Fitting an antibody to a yippee-like protein

An antibody facing this site on a yippee-like protein from Pteridaceae has to cover exposed hydrophobic side chains while accommodating the charged groups and loop backbone between them. Burying a nonpolar surface is generally favorable, but burying a polar group without a partner carries a cost.

Target sequence: MEGPRIYSCSKCRSSIAFHDDIISKAFHGKKGRAYLFADVSGVDIGPKVDRPLLTGLHTVADIKCSNCHELLGWKYLKAYEVSQKYKEGKYILEKATIMKENW

Starting antibody Fv: VH: QVQLQESGAELMKPGASVKLSCKTSGYTFTGSHIEWLKQRPGHGLEWVGEIFPGAGDAKYNEKFKGRATFTADTSSNMAYMQLSSLTTEDSAIYYCARSERGDDPSIDYWGQGTSVTVSS VL: DIVMTQSPSSLSVSAGEKVTLSCKSSQSLLDWFIGINGLAWYQQKPGQAPKLLIYGADFRKSGVPDRFTGSGSGTDFTLTISSVQAEDLAVYYCQNAMSNSRTFGAGTKLELK

Modelled complex:
Amino acid sequence: MEGPRIYSCSKCRSSIAFHDDIISKAFHGKKGRAYLFADVSGVDIGPKVDRPLLTGLHTVADIKCSNCHELLGWKYLKAYEVSQKYKEGKYILEKATIMKENW
Amino acid sequence: QVQLQESGAELMKPGASVKLSCKTSGYTFTGSHIEWLKQRPGHGLEWVGEIFPGAGDAKYNEKFKGRATFTADTSSNMAYMQLSSLTTEDSAIYYCARSERGDDPSIDYWGQGTSVTVSS
Amino acid sequence: DIVMTQSPSSLSVSAGEKVTLSCKSSQSLLDWFIGINGLAWYQQKPGQAPKLLIYGADFRKSGVPDRFTGSGSGTDFTLTISSVQAEDLAVYYCQNAMSNSRTFGAGTKLELK
Repeated sequence: MEGPRIYSCSKCRSSIAFHDDIISKAFHGKKGRAYLFADVSGVDIGPKVDRPLLTGLHTVADIKCSNCHELLGWKYLKAYEVSQKYKEGKYILEKATIMKENW
Repeated sequence: QVQLQESGAELMKPGASVKLSCKTSGYTFTGSHIEWLKQRPGHGLEWVGEIFPGAGDAKYNEKFKGRATFTADTSSNMAYMQLSSLTTEDSAIYYCARSERGDDPSIDYWGQGTSVTVSS
Repeated sequence: DIVMTQSPSSLSVSAGEKVTLSCKSSQSLLDWFIGINGLAWYQQKPGQAPKLLIYGADFRKSGVPDRFTGSGSGTDFTLTISSVQAEDLAVYYCQNAMSNSRTFGAGTKLELK
């Protein structure tokens, strides 16, 4: 039986996220497209900071690969607009920082 | 398929109020904003404001604040704009439209528009 | 408010020609944290509602032909149509899509000779 489709860190291939945990592919990061995930693993969460994004004020924290420390994206900690609260507790992974594994 | 169907043309007198409707289908109504826009010949497109039907939260362009009111009925997937104290400057085509909730709030689906004519 | 300035106001070209439409904003639209611009392009054909062509300055909406390309960043943006087709006859609007301020340019009318 094949395992679930996963994304791994593109630098060190540590397992980061399941494909089935994607909430949305309609996001962007510094180097192009990004995916919003319900959950990730194998990451360290950095200091929280407030950012005025295109969709309003958010509190976010960078996430880095726990194995190789590569910056992978960020976690949404708080959204100040009611319409954006579905992001809270969710993770952005920049597409350029992850690779398909077990596909 | 995402669709926004707007109510029919309105002929109004100055000082009256008008209520425009917008019936949505093909997506989760409570998960996206409804944008309201005004288009007059020679004046281009103007944002009137928006509502988030999931919470009833509304934001208005300052030019329309106090005259425009947005509501949403989540049981019927209907959005409404009421515009009061009409003048001839309010004669326009009014659009309801959807903006996606992701990280880019551009307006991805538009209704066909409702013509409002205000004349004495 | 962010002022959006489009040029030219109108343009007349032959089918198959390349056209370039300009949009300038009075303030930067770049979200430096995410790295995208809050800039959209819309096409409005005669008698129709606008349609989204380009979002984030350079991302094509699904179903938009490859001949439409958005580019630029900050305050200077361009919509390019590489080979104009008869169905491209429309007014093109750029829009500041930043939160709490949604302003449009005056439009560029594209006509065929």

Residues are numbered sequentially along each chain, not by an antibody convention. All structures and binding effects here come from computation rather than measurement. Each round mutates the best design so far, called the parent, and is compared with it.

Round 1 combines VH R101Y and VL N37V. In the parent, R101 in CDR-H3 lies against target S83 and Y86 and hydrogen bonds to the S83 backbone, while N37 only grazes target L54. The change seems to hurt predicted binding greatly, and the parent stays. No reliable pose emerges for the variant, so the loss cannot be traced to either mutation.

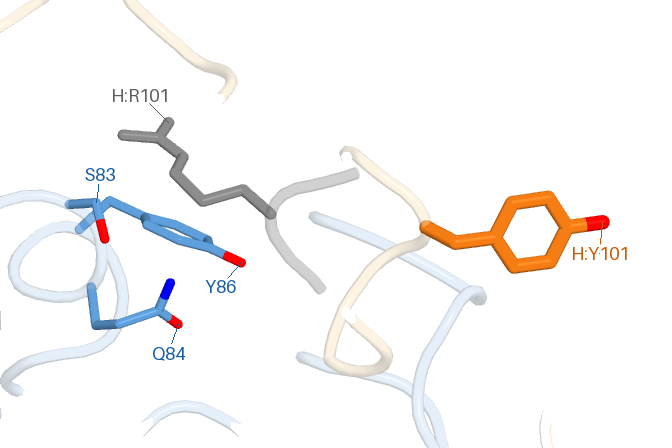
VH R101Y near target S83, Q84 and Y86, with the variant laid onto the parent's pose, the old side chain gray, the new one orange and target residues blue. Only one of the repeated predictions is pictured each time, with dashes for its possible hydrogen bonds; the discussion ignores those that don't recur across predictions.

Round 2 tests VL D31E in CDR-L1, where the aspartate rests on target L53 and L54 and hydrogen bonds to the L54 backbone. Predicted affinity is higher than the parent's, and D31E is carried forward. Glutamate keeps both leucine contacts but gives up the bond, while VL Y55 gains one to target H28. The extra methylene may suit these leucines by letting the charge sit farther away.

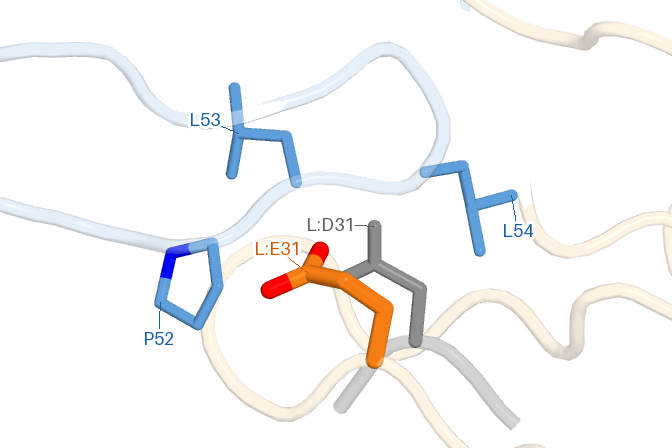
VL D31E beside target P52, L53 and L54.

Round 3 pairs VL I34F with VL F59Y. I34 contacts target G29 and W74, and F59, in CDR-L2, contacts target H28 and G32. With these mutations, modelled binding appears sharply diminished, and both are dropped. F34 touches L53 and W74 but leaves G29, Y59 retains only H28, and VL F33 loses W74. A second ring may crowd F33, although F59Y could also be responsible.

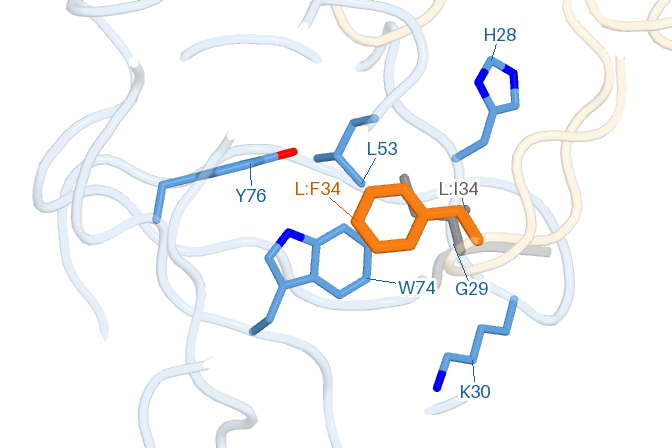
VL I34F among target H28, G29, K30, L53, W74 and Y76.

Round 4 introduces VH G102T and VH P105N in CDR-H3. The G102 backbone hydrogen bonds to target K87, and P105 sits against target L54. The change seems to help predicted binding, and this variant becomes the parent. T102 keeps the K87 bond and adds packing on target F27, while N105 hydrogen bonds to the L54 backbone. Either gain might outweigh the lost contacts of VL I36 with target H28 and VL Y55 with target R33.

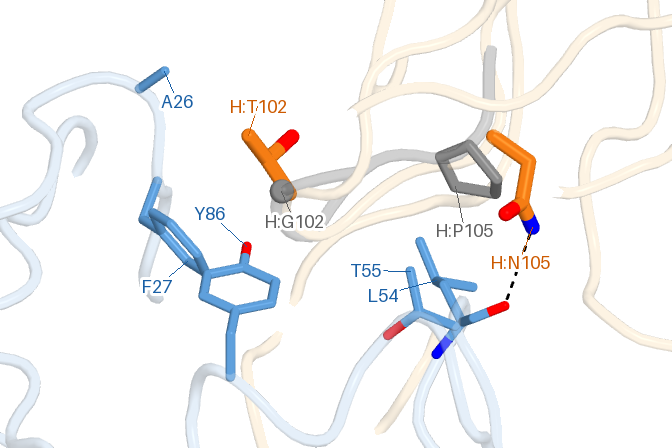
VH G102T and P105N with target A26, F27, L54, T55 and Y86.

Round 5 makes VL F33I and VL I34V. F33 spans target R51, L53, V60 and W74, while I34 touches G29, L53 and W74 and shares a backbone hydrogen bond with K30. Predicted affinity is far lower, so the parent is kept. I33 no longer reaches V60 or W74, and V34 loses L53. The smaller pair probably underfills this largely hydrophobic patch.

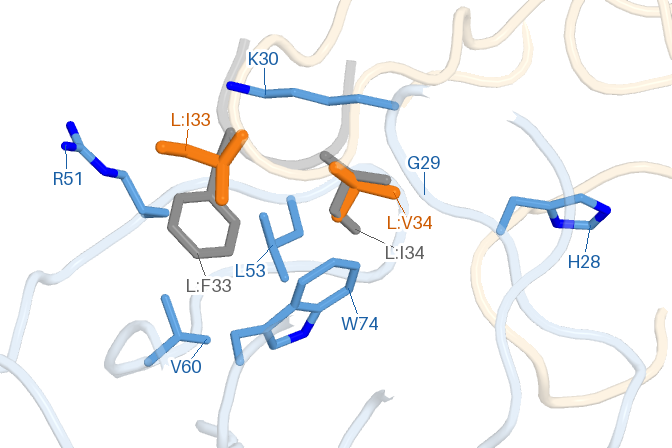
VL F33I and I34V with target H28, G29, K30, R51, L53, V60 and W74.

Round 6 tries VL G35D, at a glycine that just brushes target K30. In its presence, computed binding appears diminished, and glycine stays. Despite the nearby lysine, the aspartate finds no lasting partner, and VL I34 shifts from target L53 toward H28 and K30. Glycine may permit a loop shape that aspartate disfavors.

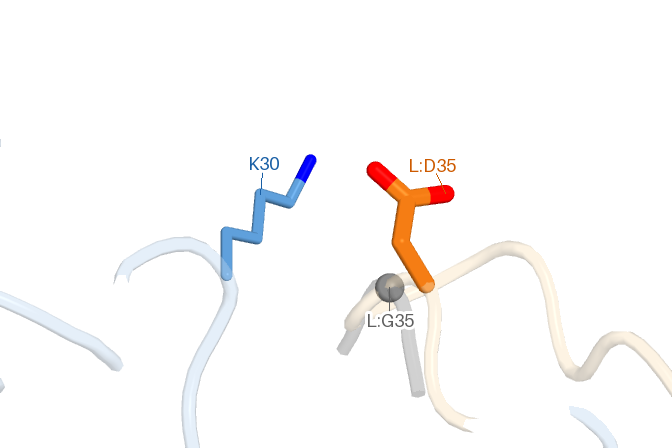
VL G35D near target K30.

Round 7 tests VH R101P. In the current parent, the arginine has only a glancing contact with target Q84. The change seems to do essentially nothing to predicted binding, and the parent is retained. Proline packs against target S83 and its backbone hydrogen bonds to Y86, while VL contacts are both gained and lost. The arginine's charge therefore looks dispensable here.

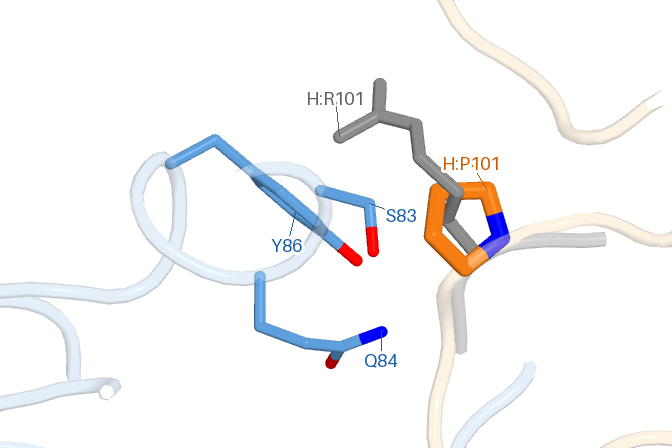
VH R101P beside target S83, Q84 and Y86.

Round 8 combines VH D103E and VL E31W. D103 lies against target F27 and H28, hydrogen bonding to both the side chain and backbone of H28, and E31 rests on target L53 and L54. Predicted affinity is far below the parent's, and neither mutation is kept. The variant has no dependable pose. A longer acid could misalign the H28 bonds, or tryptophan could be too bulky, but the round cannot separate these possibilities.

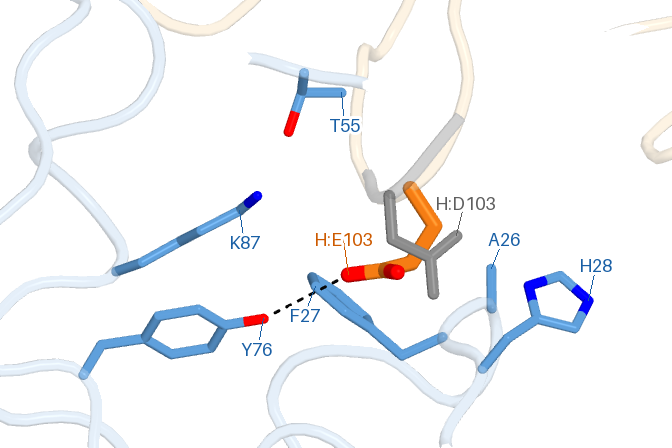
VH D103E with target A26, F27, H28, T55, Y76 and K87.

Round 9 brings VL F59I and VL S99Y. F59 contacts target H28 and G32, while S99, in CDR-L3, skims target L53, L54 and G56. With this pair, modelled binding appears enhanced, and both mutations join the parent. Y99 extends across target T55, G56 and E81 and hydrogen bonds to E81. I59 keeps only H28, which loses its packing with VH D103 and its bond to VL Y55. Tyrosine plausibly helps by covering surface that serine hardly reaches, though neither mutation is tested alone.

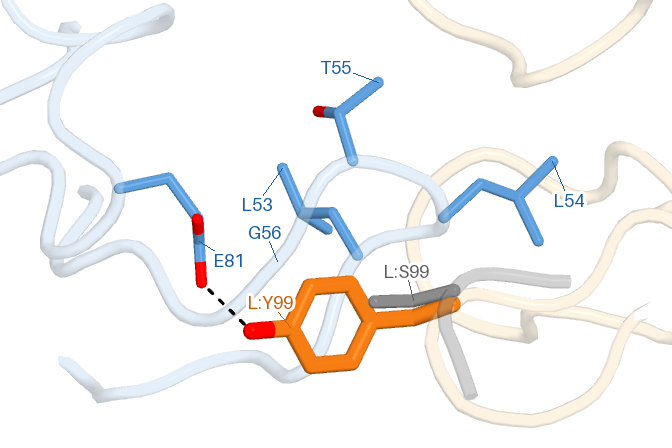
VL S99Y with target L53, L54, T55, G56 and E81.

Round 10 tests VL M98R, replacing a methionine that leans on target L54. The change seems to hurt predicted binding, and methionine remains. Arginine makes only marginal contact with the leucine, although VL Y99 gains a backbone hydrogen bond to it. A charged group is probably a poor substitute for nonpolar cover here.

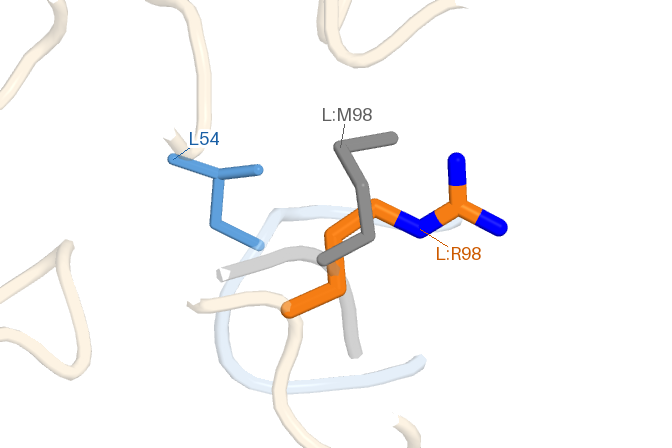
VL M98R beside target L54.

Round 11 makes VL I34L, where isoleucine touches target G29 and W74. Predicted affinity is lower, and the parent stands. Leucine holds W74 but loses G29, and VH R101 loses target T55. Because the two side chains are isomers, the result suggests that the position of the branch matters.

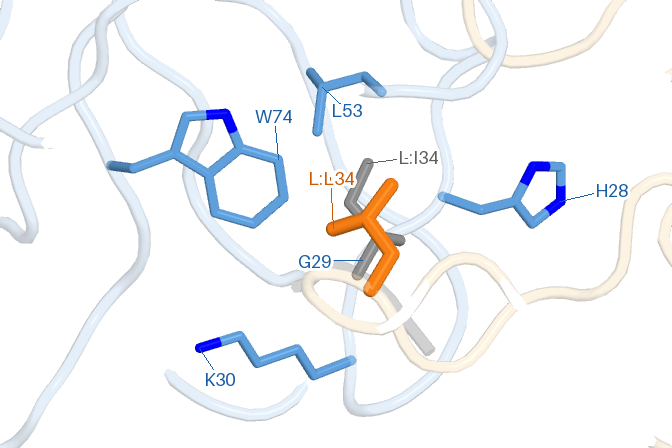
VL I34L among target H28, G29, K30, L53 and W74.

Round 12 joins VH D57V to VL M98R. D57, in CDR-H2, touches target V82 and lies near the like charge of target E81, while M98 covers target L54. With both mutations, computed binding appears greatly diminished, and they are discarded. V57 keeps V82, R98 largely lets go of L54, and VL Y99 loses its packing and bond with E81. The drop exceeds that of M98R alone, suggesting that D57V adds harm, perhaps by disturbing the arrangement around E81, even though it removes an apparent repulsion.

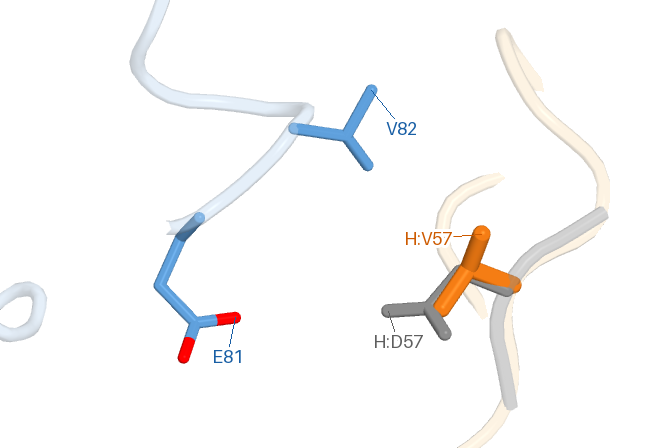
VH D57V beside target E81 and V82.

Round 13 combines VH R101P and VL M98R. R101 now touches target T55 and bonds through its backbone to target Q84, and M98 rests on target L54. The change seems to hurt predicted binding, leaving the parent in place. Proline again engages target S83 and Y86, and arginine again only grazes L54. Given the earlier single mutations, M98R is the likelier cause.

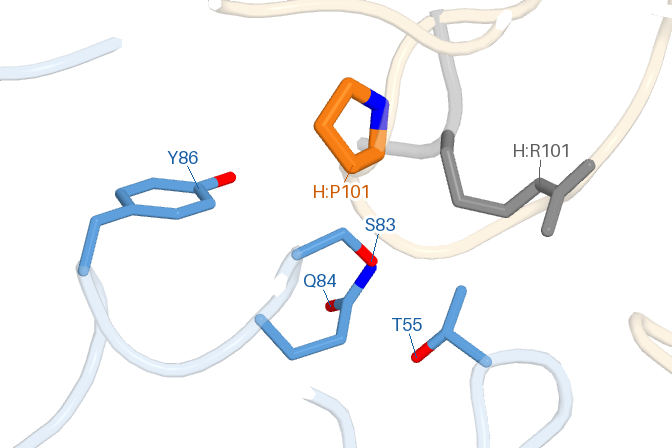
VH R101P with target T55, S83, Q84 and Y86.

Round 14 pairs VH D104T with VL M98R. D104 lightly touches target L54 and T55, and M98 packs against L54. Predicted affinity is lower than the parent's, so neither is adopted. T104 and R98 both make only slight contacts. VH H33 and R101 gain bonds to target S83, but VH F52 and A55 lose target V82. The result resembles M98R alone, so the threonine offers no evident rescue.

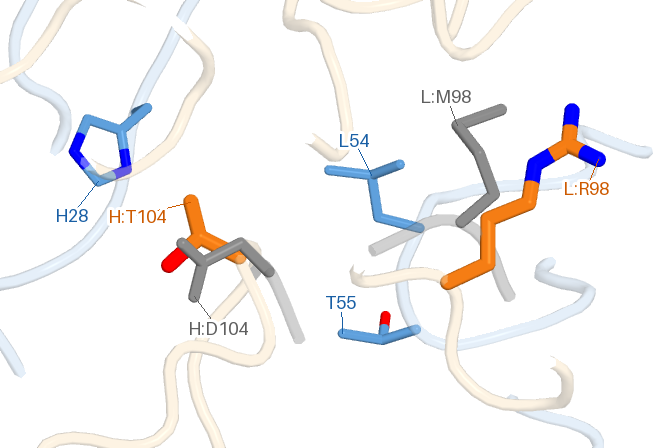
VH D104T and VL M98R near target H28, L54 and T55.

Round 15 tests VH D103E with VL G38R. D103 contacts target F27 and hydrogen bonds to H28, while G38 lies at the fringe of target L54. In their presence, modelled binding appears severely diminished, and the parent is kept. No trustworthy pose is found. Both variants containing D103E behave this way, which casts suspicion on it, but each also introduces a bulky VL residue.

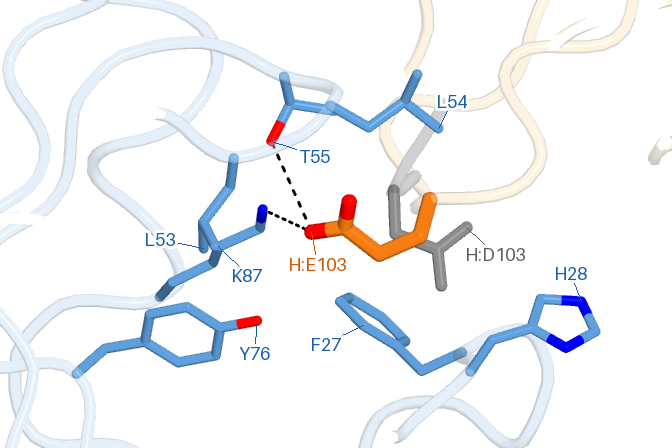
VH D103E with target F27, H28, L53, L54, T55, Y76 and K87.

The best design is the round 9 variant, carrying VH G102T and P105N and VL D31E, F59I and S99Y. It is predicted to bind far better than the starting antibody, with a confidently modelled interface.

Its sequence: VH: QVQLQESGAELMKPGASVKLSCKTSGYTFTGSHIEWLKQRPGHGLEWVGEIFPGAGDAKYNEKFKGRATFTADTSSNMAYMQLSSLTTEDSAIYYCARSERTDDNSIDYWGQGTSVTVSS VL: DIVMTQSPSSLSVSAGEKVTLSCKSSQSLLEWFIGINGLAWYQQKPGQAPKLLIYGADIRKSGVPDRFTGSGSGTDFTLTISSVQAEDLAVYYCQNAMYNSRTFGAGTKLELK

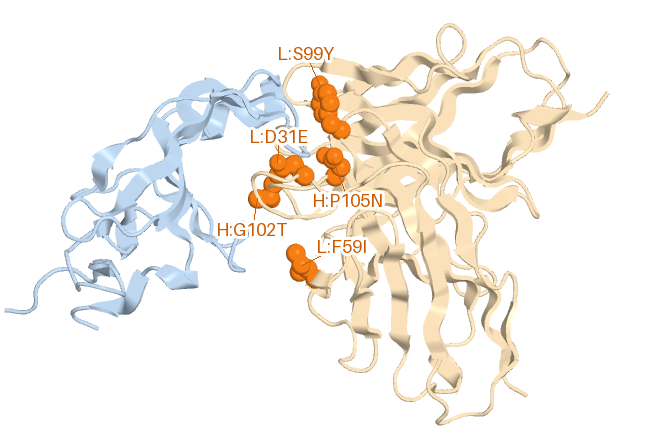
The whole final complex, with the target pale blue, the antibody pale orange and side chains that differ from the start shown as orange spheres.

The predictions favor well-fitted nonpolar cover for the target's L53, L54, V60 and W74. That means an aromatic ring at VL 33, isoleucine at VL 34 and methionine at VL 98, with glutamate preferred to aspartate at VL 31 and glycine retained at VL 35.

Around that patch, they favor well-placed polar partners. VH D103 bonds to target H28 and VH N105 to the L54 backbone, while VH T102 covers F27 and bonds to K87. Target E81 is served by VL Y99 and a salt bridge from VH K59, and neighboring V82 by VH F52 and A55. VH 101 tolerates proline as well as arginine.

The predictions argue against reshaping the side chains at VL 33 and 34 or adding charge at VL 35 or 98. With less certainty, they also discourage lengthening VH D103 or replacing VH D57 with valine.